Scientist: The target is rubrerythrin from Caldanaerobius: MTEYYDFISKVYYALIDEAKAIKSYNVLLKMAPEEDIEIIKSIIEDEEKHYRYFLSMYMSMTYQAPPMFEIEVHLADEYADALEDALNDELGAAKYYMQILLLAPNMYYKERIHSIIVDEQIHATKLEHVYVKED

The binder is a nanobody that starts as: QVQLQESGGGSVQAGGSLRLSCVASGSVRSLLITDWYRQAPGKQRELVAGILGDINPSYGDFVKGRFTISRDNAKNTVYLQMDSLKPEDTAVYYCAALATLKDDKLRLYWGHGTQVTVSS

Where does it sit?

Colleague: Numbering each chain sequentially, it covers a helical face of the target that includes Ile22, Lys23, Tyr51, Arg52 and Met59, while its CDR3 runs alongside target residues 68 to 72. Every structure and binding effect here is a computational judgment of a predicted interface, not a measurement.

Scientist: Would D54Q with L106Y hurt the binder's grip?

Colleague: Yes, predicted binding is far weaker, with no reliable placement. Binder Asp54 has no steady contact, but Leu106 nestles against target Ala19 and Ile71. Tyrosine may be too bulky there, though the substitutions aren't separated.

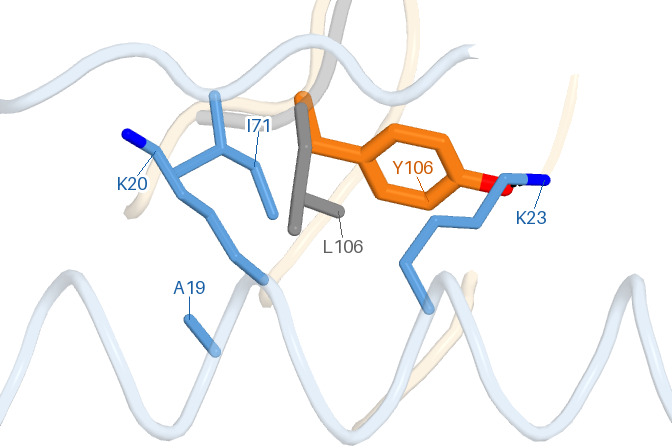
L106Y near target Ala19, Lys23 and Ile71, with the old side chain gray, the new one orange and target residues blue. Each close-up shows one of several predicted models, with close polar atoms joined by dashes; a bond that most other predictions lack is treated as absent in the text.

Scientist: How does S30E look for binding?

Colleague: Very promising: predicted binding improves greatly. In CDR1, serine has no lasting partner, whereas glutamate forms a salt bridge with target Lys23, which loses its hydrogen bond to binder Thr100. An acid seems to suit this lysine-bearing helix, and the mutant becomes the incumbent.

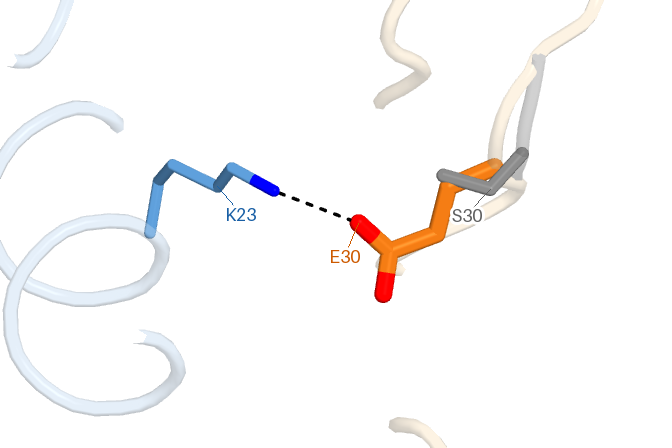
S30E beside target Lys23.

Scientist: Do L52Y and S58D make it a weaker binder?

Colleague: No, a stronger one, by prediction. In CDR2, Leu52 touches target Glu48, while tyrosine reaches Ile22 and Ile44 and hydrogen-bonds to Asn26. Ser58 only grazes the target, while aspartate forms a salt bridge with its Arg52. Binder Glu30 also picks up target Asn26 and Lys30. Either substitution could be responsible, and both carry forward.

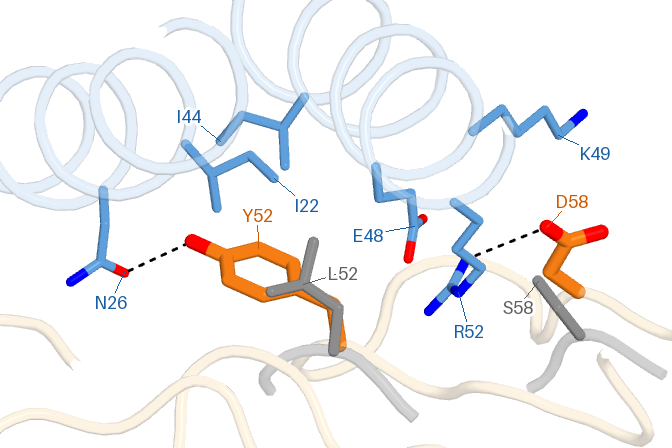
L52Y and S58D among target Ile22, Asn26, Ile44 and Arg52.

Scientist: Would N56R with K105R loosen its hold?

Colleague: Yes, modelled binding weakens sharply. Binder Asn56 brushes target Glu45 and Glu48, but arginine finds no steady partner. At binder position 105, the salt bridge moves from target Glu70 to Glu72. Binder Glu30 also loses Asn26 and Lys30. This mutant alone can't apportion blame.

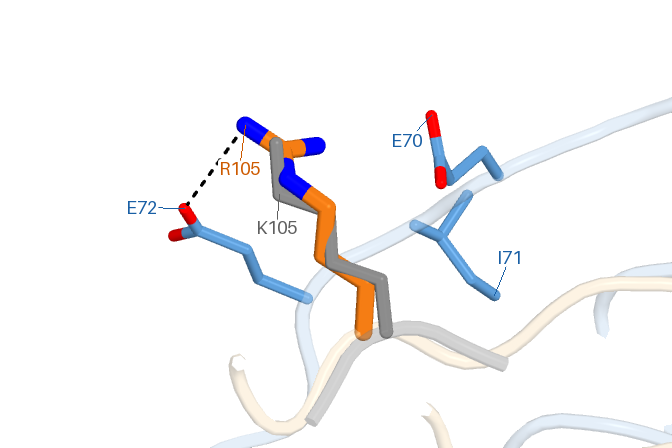
K105R beside target Glu70, Ile71 and Glu72.

Scientist: How do Y52K, D58Y and T100D look together?

Colleague: Poor; predicted binding deteriorates. Binder Asp100 adds a salt bridge to target Lys23 where threonine only leans on it. But lysine at 52 gives up the tyrosine's contacts for target Glu48, and tyrosine at 58 abandons target Arg52. Those losses plausibly outweigh the gain.

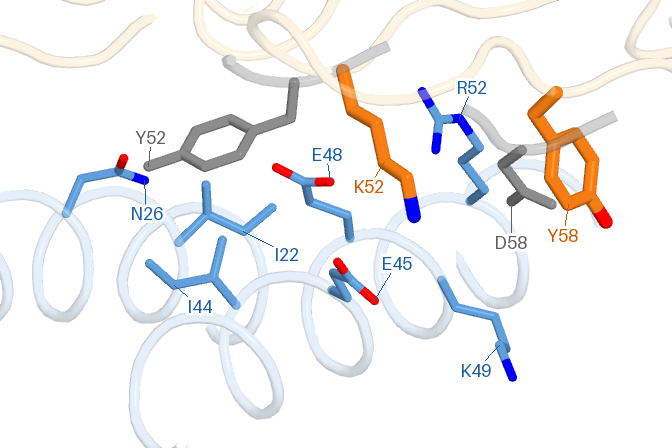
Y52K and D58Y near target Ile22, Asn26, Glu48 and Arg52.

Scientist: Does N56R alone make it a weaker binder?

Colleague: Yes, far weaker in the prediction, so it could account for the earlier drop with K105R. Arginine again holds nothing despite the nearby acids, and binder Tyr52 loses its hydrogen bond to target Asn26. CDR2 may be disturbed, but the contacts don't fully explain so large a fall.

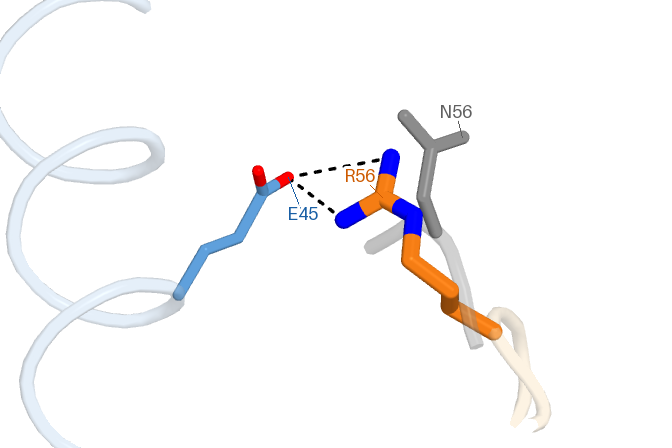
N56R near target Glu45.

Scientist: Would D103S, K105R and L108F hurt its grip?

Colleague: No, they are expected to improve it. Binder position 103 has no steady contact either way. Arg105 bridges both target Glu70 and Glu72, where lysine bridges only Glu70. Leu108 touches target Phe69, whereas phenylalanine also reaches Tyr51, Leu55, Pro66 and Pro67, and its backbone hydrogen-bonds to Phe69. The ring seems to fill a hydrophobic hollow, though credit can't be divided. This is the new incumbent.

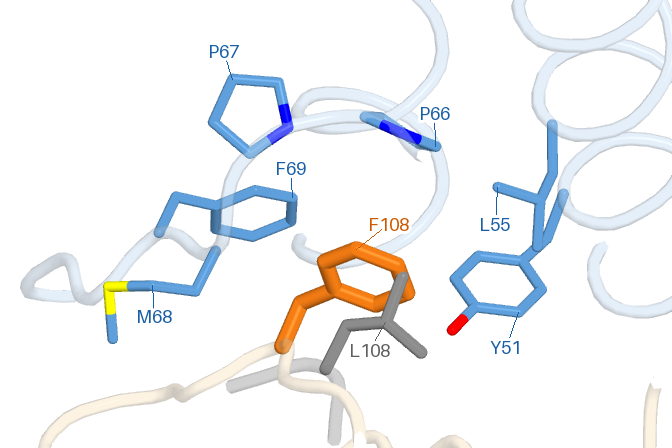
L108F among target Tyr51, Leu55, Pro66, Pro67 and Phe69.

Scientist: How does D58E look?

Colleague: Unremarkable, with predicted binding about unchanged. Both acids form a salt bridge with target Arg52, so charge appears to matter more than length here. The incumbent keeps aspartate.

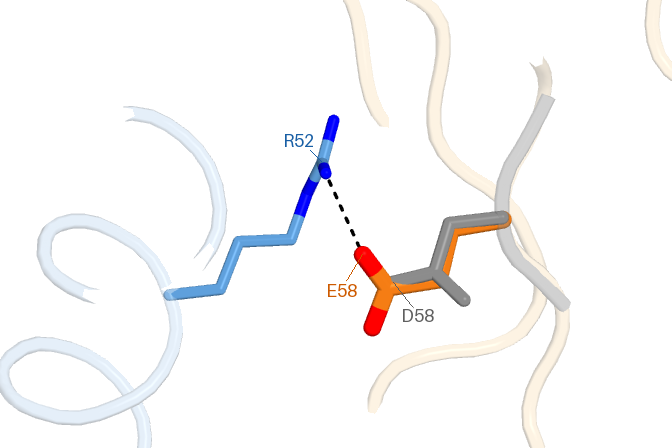
D58E beside target Arg52.

Scientist: Do I33P and L106S make it weaker?

Colleague: Yes, much weaker, as modelled. Proline in CDR1 keeps target Ile22 and Tyr51 but loses Glu48, and neighboring binder Leu32 slips off Ile22 and Asn26. Serine at 106 keeps the backbone bond to target Ile71 and hydrogen-bonds to Lys23, yet leaves Ala19 and Val73. Lost hydrophobic contact in either loop could be the cause.

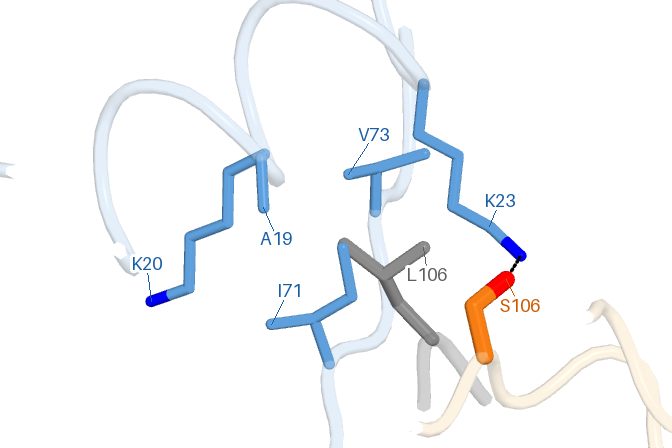
L106S near target Ala19, Lys23, Ile71 and Val73.

Scientist: Would D35Y with F108W hurt its grip?

Colleague: Yes, predicted binding falls steeply, and no dependable complex emerges. Tyrosine cannot replace binder Asp35's salt bridge to target Arg52, and tryptophan may overfill the hollow Phe108 occupies. Both explanations are inferences from the incumbent's structure.

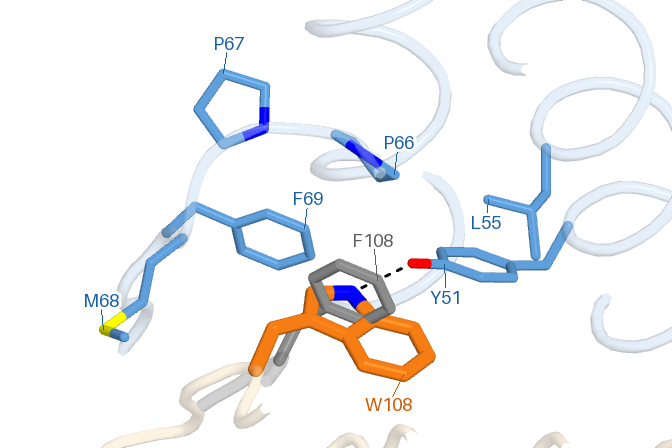
F108W with target Tyr51, Leu55, Pro66 and Phe69.

Scientist: How does the combination of I55G, D104G and R107G look?

Colleague: Neutral: computed binding holds about steady. Binder Ile55 has no stable contact to lose. Gly104 drops the salt bridge to target Lys23 but keeps the backbone hydrogen bond. Gly107 gives up arginine's contact with target Met68 and its bridge to Glu70. These bridges look dispensable, although binder Tyr52 shifts from target Asn26 to Arg52 and might compensate. The incumbent stays.

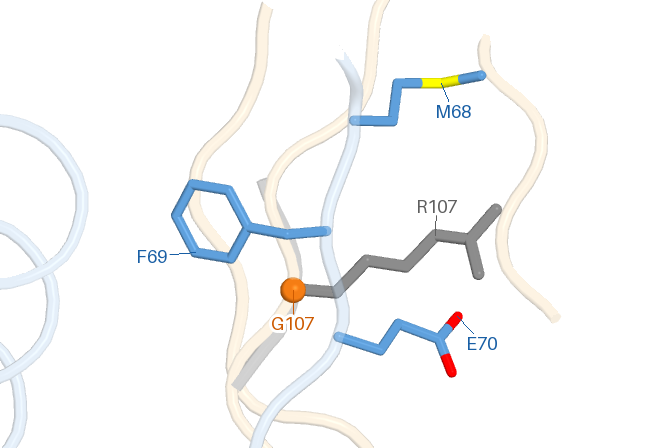
R107G beside target Met68, Phe69 and Glu70.

Scientist: Do E30I, L101Y and L106V make it a weaker binder?

Colleague: Yes, the prediction is far weaker. Isoleucine at 30 forfeits the polar links to target Asn26 and Lys30. Tyr101 rests against target Glu70 just as leucine does, while the shorter Val106 no longer reaches Ala19 or Val73. Given what S30E does alone, losing that acid is a likely contributor.

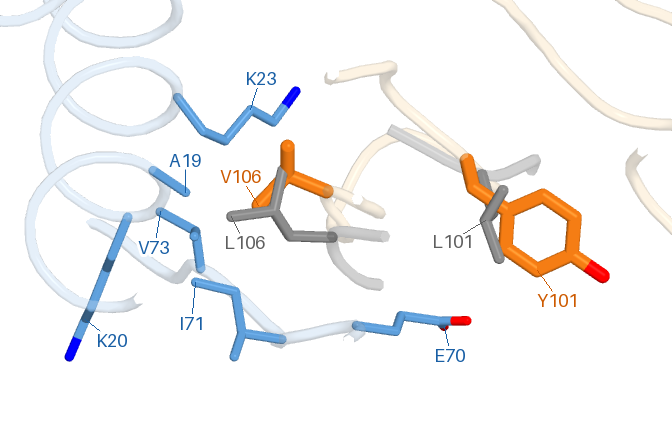
L106V and L101Y near target Ala19, Glu70, Ile71 and Val73.

Scientist: Would L32A with D104E weaken its hold?

Colleague: Yes, severely by prediction, leaving its position on the target uncertain. Binder Leu32 lies against target Ile22, Lys23 and Asn26, a stretch alanine is probably too small to cover. Glutamate preserves the charge of binder Asp104, which pairs with Lys23. Since a mutant with glycine at 104 holds steady, I suspect L32A, without proof.

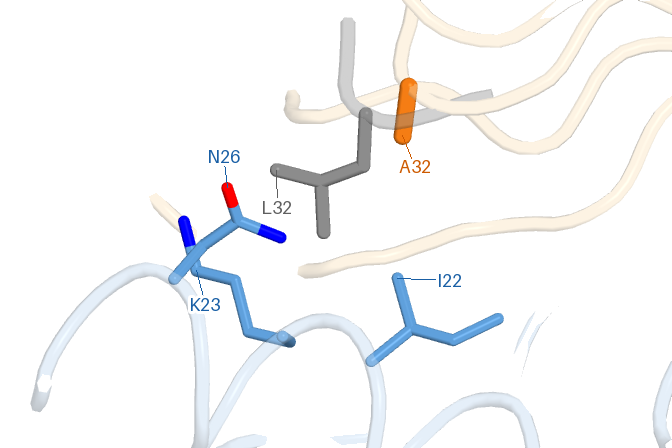
L32A beside target Ile22, Lys23 and Asn26.

Scientist: How do D35E, L101S and F108Y look?

Colleague: Very poor; expected binding collapses, with no trustworthy docked arrangement. The longer acid at 35 might misalign the bridge to target Arg52, serine at 101 could lose leucine's contact with Glu70, and tyrosine at 108 would bring a hydroxyl into a largely hydrophobic hollow. Any of these could be responsible.

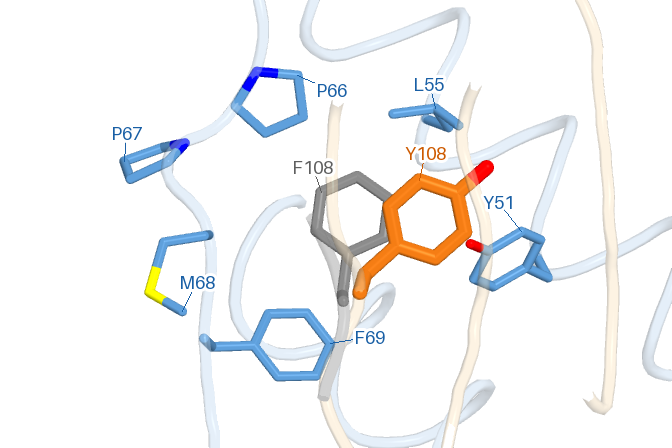
F108Y, laid onto the earlier design's pose, among target Tyr51, Leu55, Pro66 and Phe69.

Scientist: Do T100I, L106V and F108M make it weaker?

Colleague: Yes, it is predicted to be weaker. Binder Ile100 makes fuller contact with target Lys23 than threonine does, but Val106 loses Ala19 and Val73. Met108 retains target Pro66 and Phe69 and gains Met68, while letting go of Tyr51, Leu55 and Pro67. Both 106 and 108 keep their backbone bonds, which suggests that side-chain fit matters too.

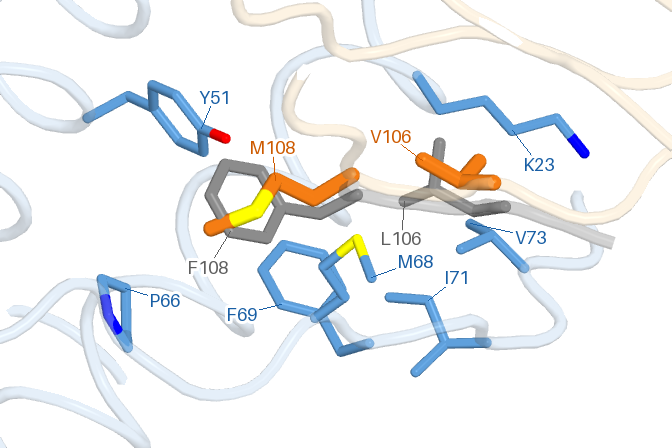
F108M and L106V near target Tyr51, Pro66, Phe69, Ile71 and Val73.

Scientist: Which design comes out best overall?

Colleague: The one carrying S30E, L52Y, S58D, D103S, K105R and L108F. It has a confidently modelled interface and is predicted to bind far better than the start: QVQLQESGGGSVQAGGSLRLSCVASGSVRELLITDWYRQAPGKQRELVAGIYGDINPDYGDFVKGRFTISRDNAKNTVYLQMDSLKPEDTAVYYCAALATLKSDRLRFYWGHGTQVTVSS

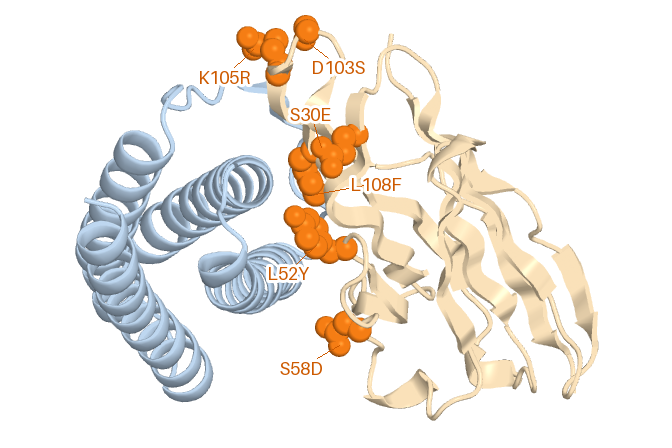
The final complex, with the target pale blue, the binder pale orange and side chains that differ from the start as orange spheres.

Scientist: So what does this target want from a binder?

Colleague: The predictions favor acids facing its basic helical residues: binder Glu30 near target Lys23 and Lys30, the clearest single gain, and Asp35 plus either acid at 58 against target Arg52. They favor Leu32, Ile33 and Tyr52 on the binder to cover the surface around target Ile22 and Asn26.

In CDR3, they favor backbone pairing with target Phe69 and Ile71, with leucine at 106, phenylalanine at 108 and Arg105 facing the target's glutamates. Binder framework residues Tyr37, Gln44 and Trp110 add contacts around target Met59 and Ser60, though their importance is untested. Binder positions 55, 104 and 107 appear tolerant.

The predictions argue against arginine at binder position 56. They also caution against shrinking Leu32 or replacing Asp35, Leu106 or Phe108, even with similar residues, although that evidence comes entirely from combined substitutions.